The target is a DUF3859 domain-containing protein from Marivivens.

Target sequence: MMKLAALTASLLFPSLALAEVSAEPEIVLGEVGLHCPYRTAGSVPAPNTAYGAVDEIDGEPAAISQTTVIPALLDMGFGVEYRLADGVSLPSAEVQLTHPPMGPNGITVQRWTTHPSSDDMGFTIYRFDFPEEVVTGKWTFELVADGKSLFKAEFDVIPAPPGVTFESLCMGGSLLS

Starting minibinder sequence: MEKYIIFYKLENGKIKIIEVEVDKNDKLADYPIDFESGEVVVVDKNGEILLEADVSPGAKLDL

Predicted structure:
Amino acid sequence: MMKLAALTASLLFPSLALAEVSAEPEIVLGEVGLHCPYRTAGSVPAPNTAYGAVDEIDGEPAAISQTTVIPALLDMGFGVEYRLADGVSLPSAEVQLTHPPMGPNGITVQRWTTHPSSDDMGFTIYRFDFPEEVVTGKWTFELVADGKSLFKAEFDVIPAPPGVTFESLCMGGSLLS
Amino acid sequence: MEKYIIFYKLENGKIKIIEVEVDKNDKLADYPIDFESGEVVVVDKNGEILLEADVSPGAKLDL
């Protein structure tokens, strides 16, 4: 006997309805998932991050898979697309990213400021730029403003399965060239 | 609920990732997936490999 109800609901709603992601009414969630490299428009200082700066995303990157399970691969990114609901105004908010110990200092928390809008989708995406960042375990994004948690998204970063590589995910299938 | 992550490699080399949440009293095989010809690796949320298999239309993942 086949149980279609759960899969049917998944087909009608993208994986964004996952139990690992929650948001307050002030937030309109977009895609949550895995990203191939995206263009950046420079960076801004962010002293409470691993490298002291965060890149500004150029354009509107699309997730290649809406999932909260992330293969631990250099150059892959993952995160959350969102905006503020109509009529909501926040001059700024803080992204808090919690992760397993990273790098020689064993940091587990990074924080940076973001400026969400009700007019346009924004993106909070972390990309594995250096090998020391590619740490398996739970990675949690939280958006905080005025002492209130506005959304929380938990990702599981796992060892990449056999045959799952940056090339196979981001360079396309060879037949699709 | 148990979560299965299916890394599905199509014949053209493209990989799709399919998440399935399965009631603890059910099996993954009870949840139909519309496969074409290809290969899968099924992992749990910790990355432990649960199944590697070739698939074709109508295949069921015996977990």
């Amino acid at each position: 006997m086949m149980k279609l109800a759960a899969l049917t609901a998944s087909l009608l709603f993208p994986s964004l309805a996952l139990a690992e992601v929650s948001a307050e009414p002030e937030i309109v969630l977009g895609e949550v998932g895995l990203h191939c490299p995206y263009r950046t428009a420079g960076s801004v200082p962010a002293p409470n991050t691993a490298y002291g700066a965060v890149d500004e995303i150029d354009g509107e990157p699309a997730a290649i898979s809406q999932t909260t399970v992330i293969p631990a691969l250099l150059d892959m990114g993952f995160g959350v697309e969102y905006r503020l609901a109509d009529g909501v105004s926040l001059p700024s908010a803080e992204v808090q990213l919690t992760h397993p110990p990273m790098g020689p200092n064993g940091i587990t928390v990074q924080r940076w400021t973001t400026h969400p809008s009700s007019d346009d989708m924004g993106f909070t995406i972390y990309r594995f730029d250096f090998p020391e960042e590619v740490v398996t375990g739970k990675w949690t994004f939280e958006l905080v403003a005025d002492g209130k948690s506005l959304f929380k998204a938990e990702f599981d970063v796992i060892p990449a399965p056999p045959g799952v590589t940056f090339e196979s995910l981001c360079m396309g299938g060879s037949l699709l060239s | 609920m148990e979560k299965y992550i299916i890394f599905y490699k199509l014949e053209n080399g493209k990989i799709k990732i399919i998440e399935v949440e399965v009631d603890k009293n059910d099996k993954l095989a009870d949840y139909p997936i519309d496969f074409e010809s290809g290969e899968v690796v099924v992992v749990d949320k910790n990355g432990e490999i649960l199944l590697e298999a070739d698939v074709s239309p109508g295949a069921k993942l015996d977990l």

Every structure and outcome described here comes from a model's prediction, and none from an experiment.

## Candidate 1

With the binder swaps Lys3 to Arg, Phe7 to Leu, Asn12 to Ser and Asp26 to Gln, predicted affinity barely moves. The starting design remains the current lead.

On the binder's first strand, Phe7 lies against target Pro71, Ile158, Pro161 and Val164, whereas the smaller Leu keeps only Val164. Lys3 forms a salt bridge with target Glu20 and a hydrogen bond with Thr68, while Arg pairs with Asp156 instead. The binder docks differently, so the tie need not mean these side chains are interchangeable.

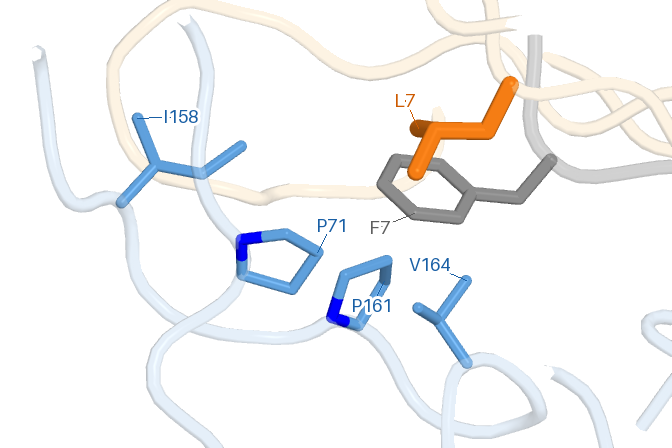
Phe7 to Leu, with the old side chain gray, the new one orange, and target Pro71, Ile158, Pro161 and Val164 blue. Dashes in these pictures mark polar contacts in a single prediction; a bond that most other predictions lack is treated as absent in the text.

## Candidate 2

Taken together, Ile5 to Val, Phe7 to His, Glu19 to Asp and Pro32 to Arg are a large predicted setback.

The model cannot place this variant reliably. In the current lead, Ile5 rests on target Val69, Phe7 covers a hydrophobic patch, and Glu19 hydrogen-bonds to target Thr67 and the backbone of Thr68 and Val69. Shorter or more polar replacements could weaken each of these holds.

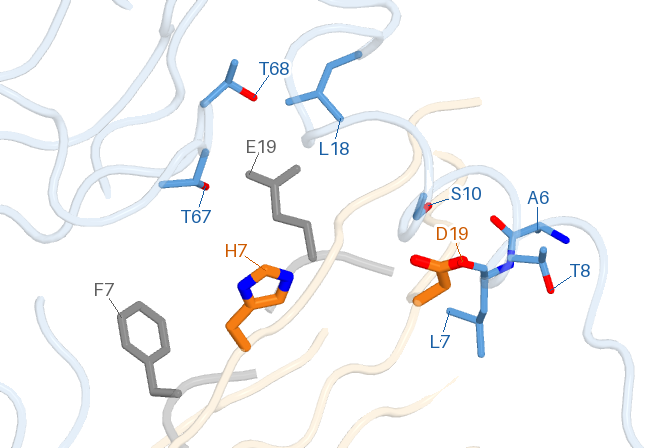
Phe7 to His and Glu19 to Asp, overlaid on the earlier pose, with target residues including Leu18, Thr67 and Thr68.

## Candidate 3

As long as Ile15 to Thr is included, the binder is expected to track the current lead closely.

Ile15, on the second strand, nestles against target Val164, Ser168 and Leu169, and Thr retains only Leu169. As the pose shifts, binder Lys9 gains hydrogen bonds to the backbone of target Ser168 and Gly173, while Lys3 loses its salt bridge. Gains and losses may cancel, and the swap is not kept.

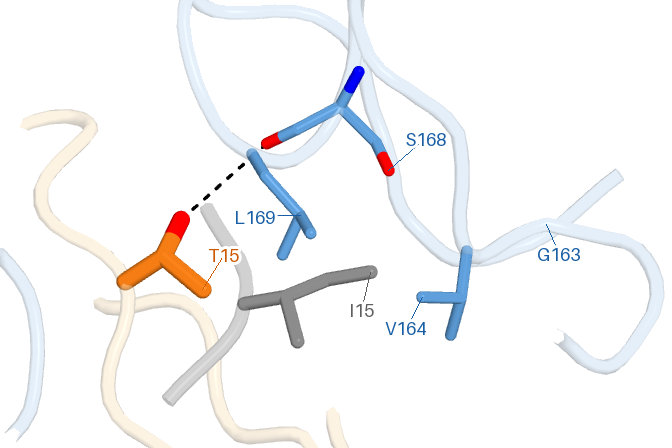
Ile15 to Thr beside target Gly163, Val164, Ser168 and Leu169.

## Candidate 4

Carrying Gly13 to Pro, the binder is predicted to bind less well than the current lead.

Gly13, early in the second strand, only grazes target Ser168 and Gly173. The variant has no dependable pose. Proline restricts the backbone and lacks an amide hydrogen, so it may distort the strand.

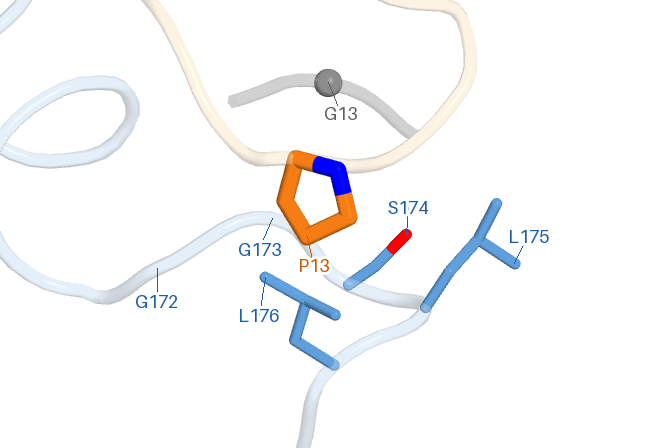
Gly13 to Pro, overlaid on the earlier pose, near target Gly172, Gly173 and Leu176.

## Candidate 5

The variant with Lys3 to Gln, Glu11 to Pro, Lys14 to Ser and Ile15 to Thr performs better than the current lead in the prediction, and replaces it.

In a shifted pose, Thr15 keeps the packing that Ile had and hydrogen-bonds to target Ser168, with a backbone-to-backbone bond as well. Threonine suits this partly polar spot because it offers both a methyl and a hydroxyl. Ser14 lies against target Gly172, where Lys met Gly173. Gln3 gives up the salt bridge, and Pro11 makes no lasting contact. Since Thr15 alone was neutral, the gain appears to need at least one of the other swaps.

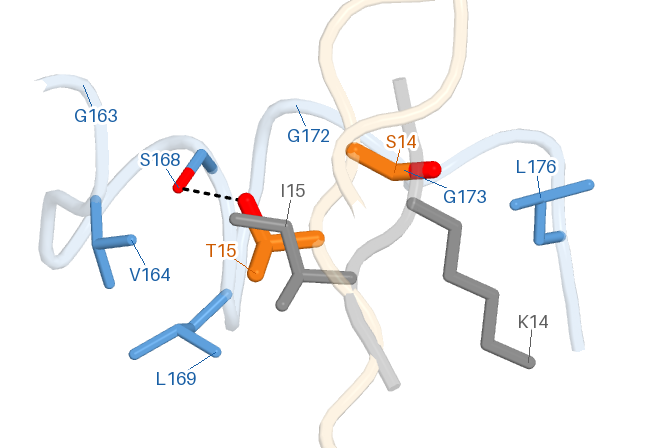
Ile15 to Thr and Lys14 to Ser beside target Val164, Ser168, Leu169 and Gly172.

## Candidate 6

In this binder, Glu2 to Asp does not appreciably alter predicted binding, and it is not kept. Neither side chain on this first-strand position holds a contact with the target, and the charge is unchanged.

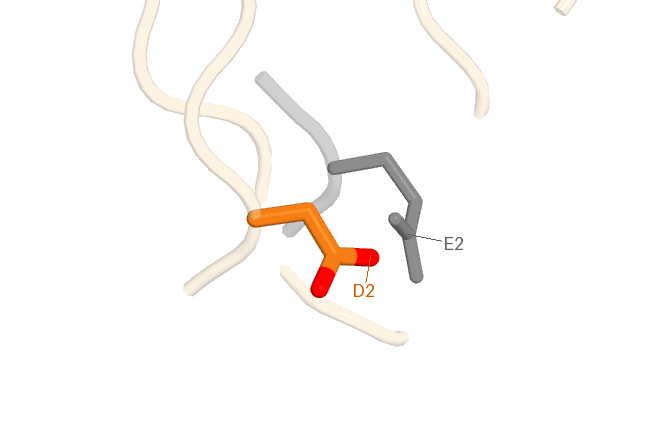
Glu2 to Asp, with no target residue close enough to draw.

## Candidate 7

Under Ile17 to Leu, predicted affinity moves upward, and this candidate becomes the current lead.

Ile17, on the second strand, touches target Ser65 and Leu169. Leu sits against Ser65, Thr67 and Pro71, and its backbone hydrogen-bonds to Ser65. The pose adjusts, letting binder Gln3 and Glu19 hydrogen-bond to target Thr68. Leucine branches one carbon farther from the backbone than isoleucine, which may let the strand seat better. As a lone swap, it earns the credit.

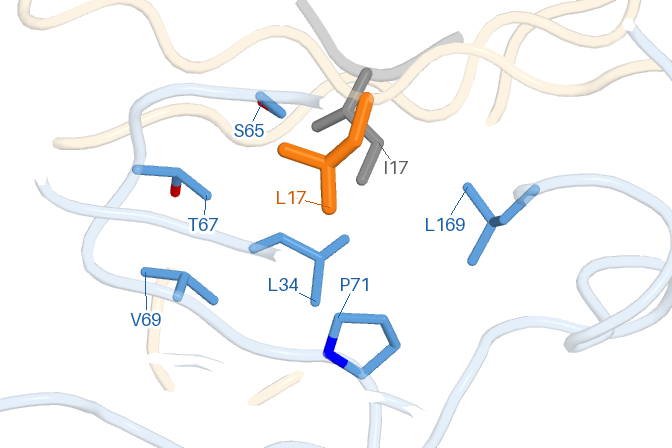
Ile17 to Leu among target Leu34, Ser65, Thr67, Val69, Pro71 and Leu169.

## Candidate 8

The combination of Phe7 to His, Val22 to Gly, Asp26 to Arg and Asp44 to Asn amounts to a predicted setback.

The binder docks differently, and His7 merely brushes target Gly30, far from Phe7's contacts with Pro71, Pro161 and Val164. The other positions have little or no target contact. A polar ring may suit the hydrophobic patch poorly, although Gly22 could also loosen the binder's second strand.

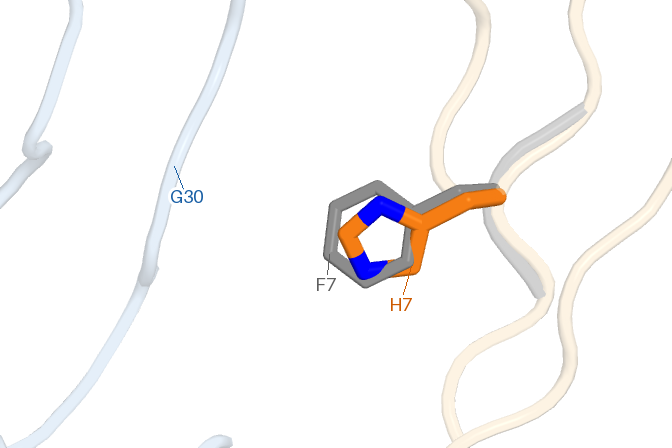
Phe7 to His near target Gly30, with the old binder overlaid on the new pose.

## Candidate 9

With Val22 to Phe, Asn25 to Val, Asp26 to Leu and Tyr31 to Trp, the binder is expected to fall far short of the current lead.

None of these positions engages the target steadily, before or after, so the contacts leave the result unexplained. Added bulk and hydrophobicity might disturb the binder's own fold.

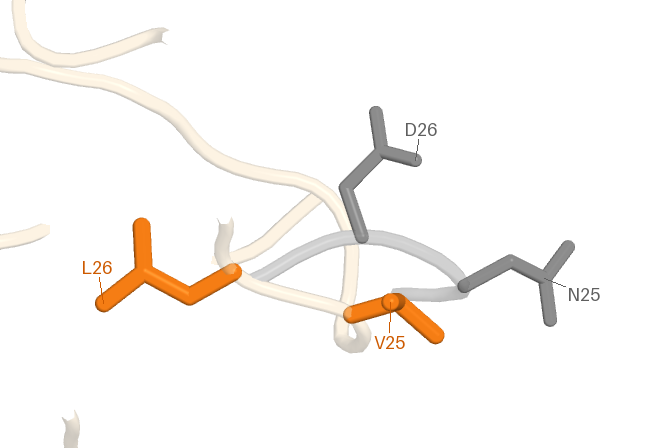
Asp26 to Leu and Asn25 to Val, with the old binder overlaid on the new pose and no target residue close enough to draw.

## Candidate 10

Carrying Glu21 to Ile, the binder is essentially unchanged in predicted binding, and the current lead stands.

Glu21, on the second strand, leans on target Leu18, which Ile only skims. Binder Glu19 also loses its bond to the backbone of target Thr68. A hydrophobic side chain seems to gain nothing here.

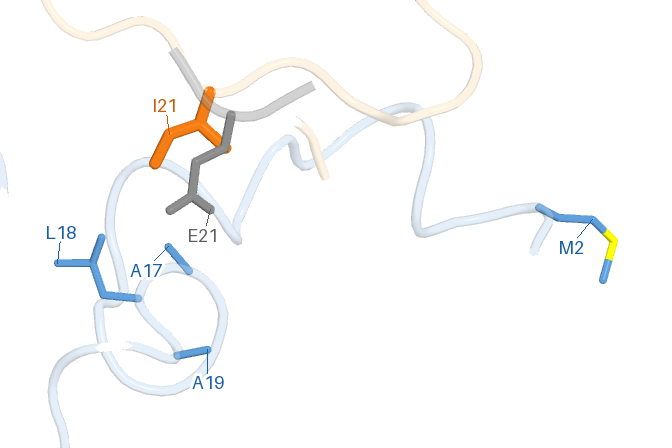
Glu21 to Ile near target Ala17, Leu18 and Ala19.

## Candidate 11

Against the target, the Lys45 to Tyr variant is predicted to perform far worse than the current lead.

Binder Lys45 reaches from a loop to target Asp156, a favorable neighbor for a positive charge. Tyr lies on target Val69 instead. Meanwhile binder Gln3 loses its bond to target Thr68, and Leu17 loses Thr67 and Pro71. Both the missing charge and crowding by the ring could contribute.

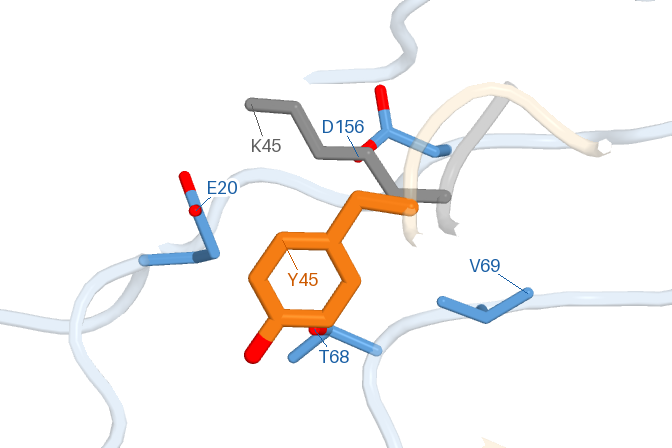
Lys45 to Tyr near target Glu20, Thr68, Val69 and Asp156.

## Candidate 12

In this binder, Gly13 to Asp, Leu17 to Met, Glu19 to Lys and Glu21 to Lys together sharply reduce predicted binding.

Met17 reaches target Leu34 and Leu169 but lacks Leu17's backbone bond to Ser65. Lys19 bonds to the backbone of target Gln66, abandoning Thr67 and Thr68, and binder Gln3 also releases Thr68. Asp13 makes only glancing contact, and Lys21 none that lasts. The lost hydrogen bonds plausibly outweigh the extra packing.

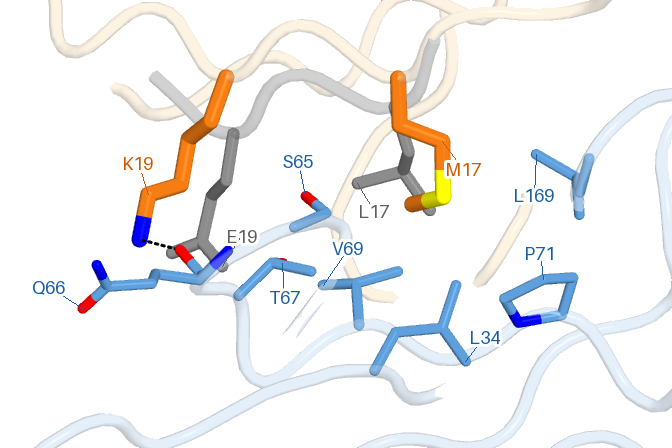
Leu17 to Met and Glu19 to Lys beside target Leu34, Ser65, Gln66, Thr67 and Leu169.

## Candidate 13

Under Asp23 to Glu, predicted affinity stays about where it was, so the swap is dropped. This binder loop position has no stable target contact with either acid.

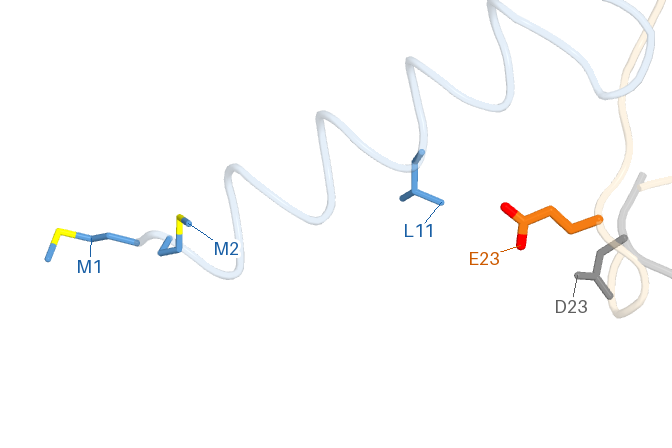
Asp23 to Glu, with target Met1, Met2 and Leu11.

## Candidate 14

The verdict on Glu21 to Asp is a predicted improvement, making this the current lead.

The shorter side chain gives up Glu21's contact with target Leu18 and only brushes Leu16 and Ala17. These contacts do not explain the gain. Ile also lost most of the Leu18 contact without benefit, so withdrawing from that residue is probably not enough.

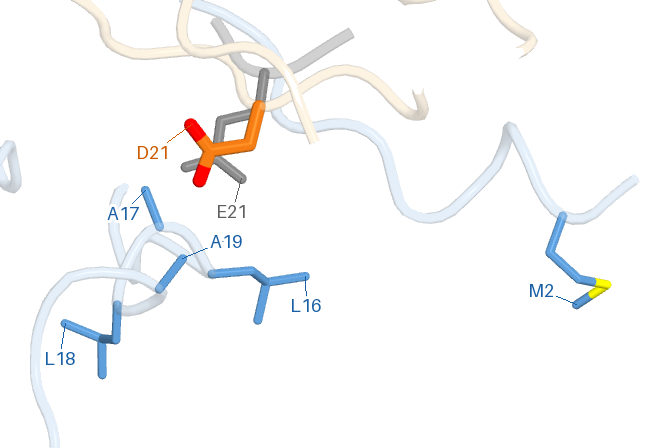
Glu21 to Asp near target Leu16, Ala17 and Leu18.

## Candidate 15

As long as Asn12 to Thr, Gly13 to Ala, Leu17 to Phe and Glu19 to Pro are included, the binder is expected to trail the current lead by a wide margin.

Phe17 keeps Leu17's packing and adds target Leu34, but loses the backbone bond to Ser65. Pro19 still touches target Thr67 but makes none of Glu19's hydrogen bonds, and binder Gln3 lets go of Thr68. Positions 12 and 13 remain marginal contacts. Again, extra packing appears not to repay lost hydrogen bonds.

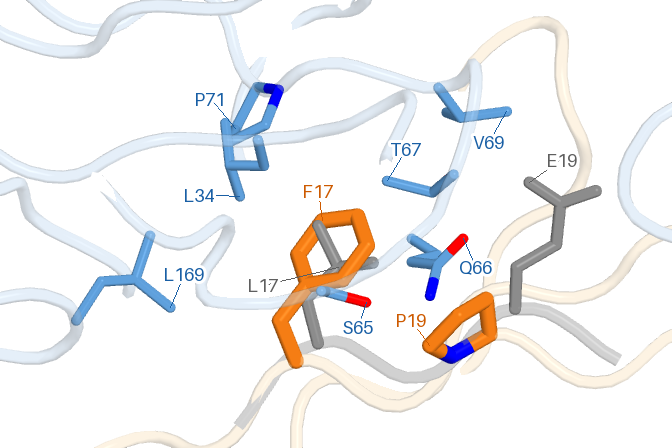
Leu17 to Phe and Glu19 to Pro beside target Leu34, Ser65, Thr67 and Pro71.

## Candidate 16

Carrying Val43 to Pro, the binder is about level with the current lead in predicted binding, and Val stays.

Val43, on the third strand, skims target Ile158 and Pro161, while Pro settles onto Ile158. In the shifted pose, binder Gln3 trades target Thr68 for Gln66 and Thr67, and Leu17 loses its bond to Ser65. The exchange seems roughly even.

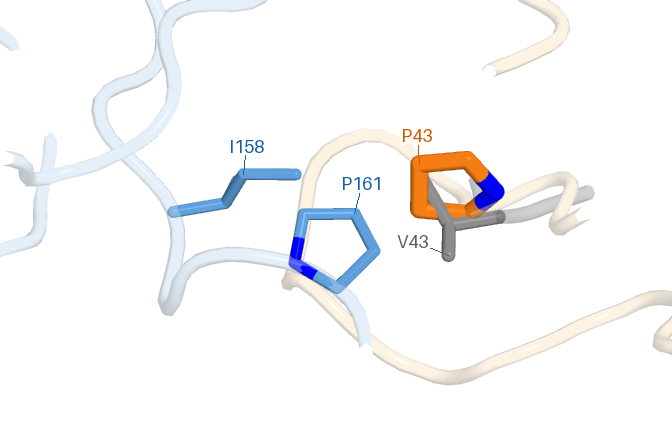
Val43 to Pro beside target Ile158 and Pro161.

## Candidate 17

The variant with Phe7 to Trp, Leu17 to His, Glu19 to Gln and Asp34 to Trp fares far worse than the current lead in the prediction.

No trustworthy pose emerges, so explanations are tentative. Trp7 may be too large for Phe7's patch, His17 brings polarity to where Leu met target Pro71, and Gln19 removes the charge beside target Thr67. Binder Asp34 had no steady contact to lose.

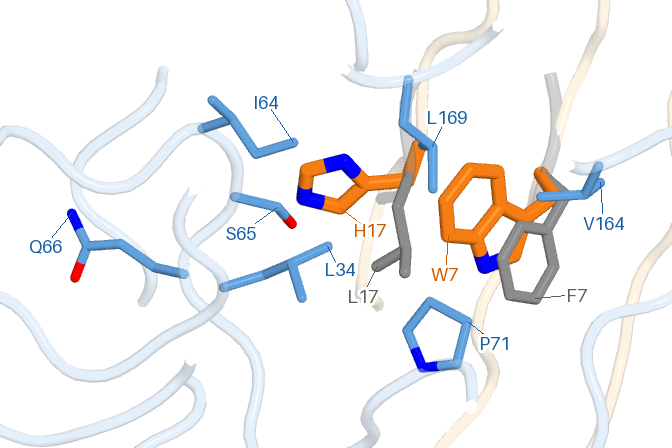
Leu17 to His and Phe7 to Trp, overlaid on the earlier pose, near target Ser65, Pro71, Val164 and Leu169.

## Candidate 18

In this binder, Gln3 to Leu, Thr15 to His, Ile18 to Lys and Glu19 to Leu together greatly reduce predicted binding.

The docking is again uncertain. Leucine side chains cannot hydrogen-bond to target Thr67 or Thr68, where Glu19 and Gln3 were anchored, and His may not fit Thr15's place at target Ser168. Ile18 had only slight contact with target Ser65. No single swap can be blamed.

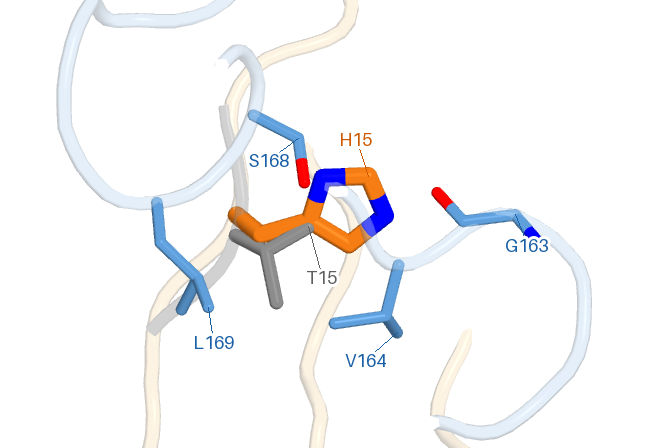
Thr15 to His, overlaid on the earlier pose, beside target Val164, Ser168 and Leu169.

## Candidate 19

Under Glu2 to Asp, now on a later background, predicted affinity again hardly moves, and the swap is left out. Binder position 2 still makes no lasting target contact.

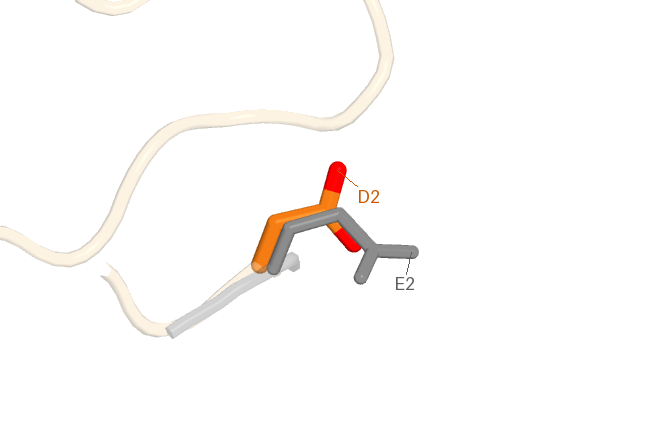
Glu2 to Asp, with no target residue near enough to show.

## What this target wants

The best design is candidate 14, which carries Lys3 to Gln, Glu11 to Pro, Lys14 to Ser, Ile15 to Thr, Ile17 to Leu and Glu21 to Asp. It is predicted to bind far better than the starting design, and its interface is modelled with confidence.

Final sequence: MEQYIIFYKLPNGSTKLIEVDVDKNDKLADYPIDFESGEVVVVDKNGEILLEADVSPGAKLDL

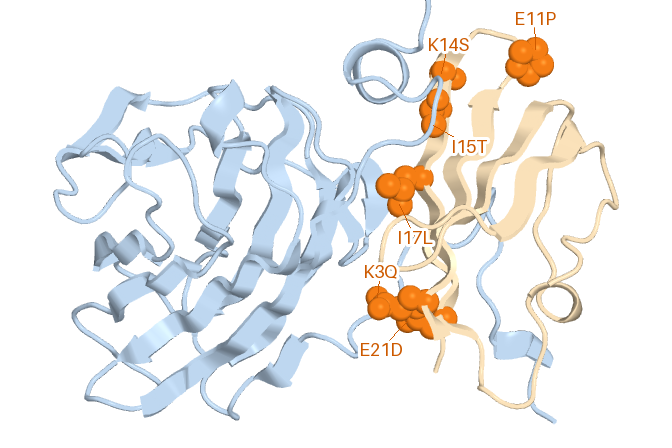
The final complex, with the target pale blue, the binder pale orange, and side chains that differ from the start as orange spheres.

The predictions favor a binder whose second strand combines close packing with hydrogen bonds. That means a small, partly polar Thr15 at target Ser168, Leu17 against target Ser65, Thr67 and Pro71, and Glu19 bonding to target Thr67 and Thr68. Binder Gln3 adds a bond to Thr68, Ser14 rests on target Gly172, and Lys9 bonds to the backbone of target Pro162.

They also favor hydrophobic support, with binder Ile5 on target Val69, Phe7 on Pro71, Pro161 and Val164, and Val41 on Pro161. At the edges, they prefer binder Lys45 beside target Asp156 and, for unclear reasons, Asp at binder position 21.

The clearest swaps to avoid are Gly13 to Pro and Lys45 to Tyr, each unfavorable alone. Every candidate that replaces Glu19 or puts His at position 7 also fares worse in the predictions, though always alongside other swaps. Conservative changes at binder positions 2 and 23 matter little, but loading positions outside the interface with hydrophobic side chains can be costly.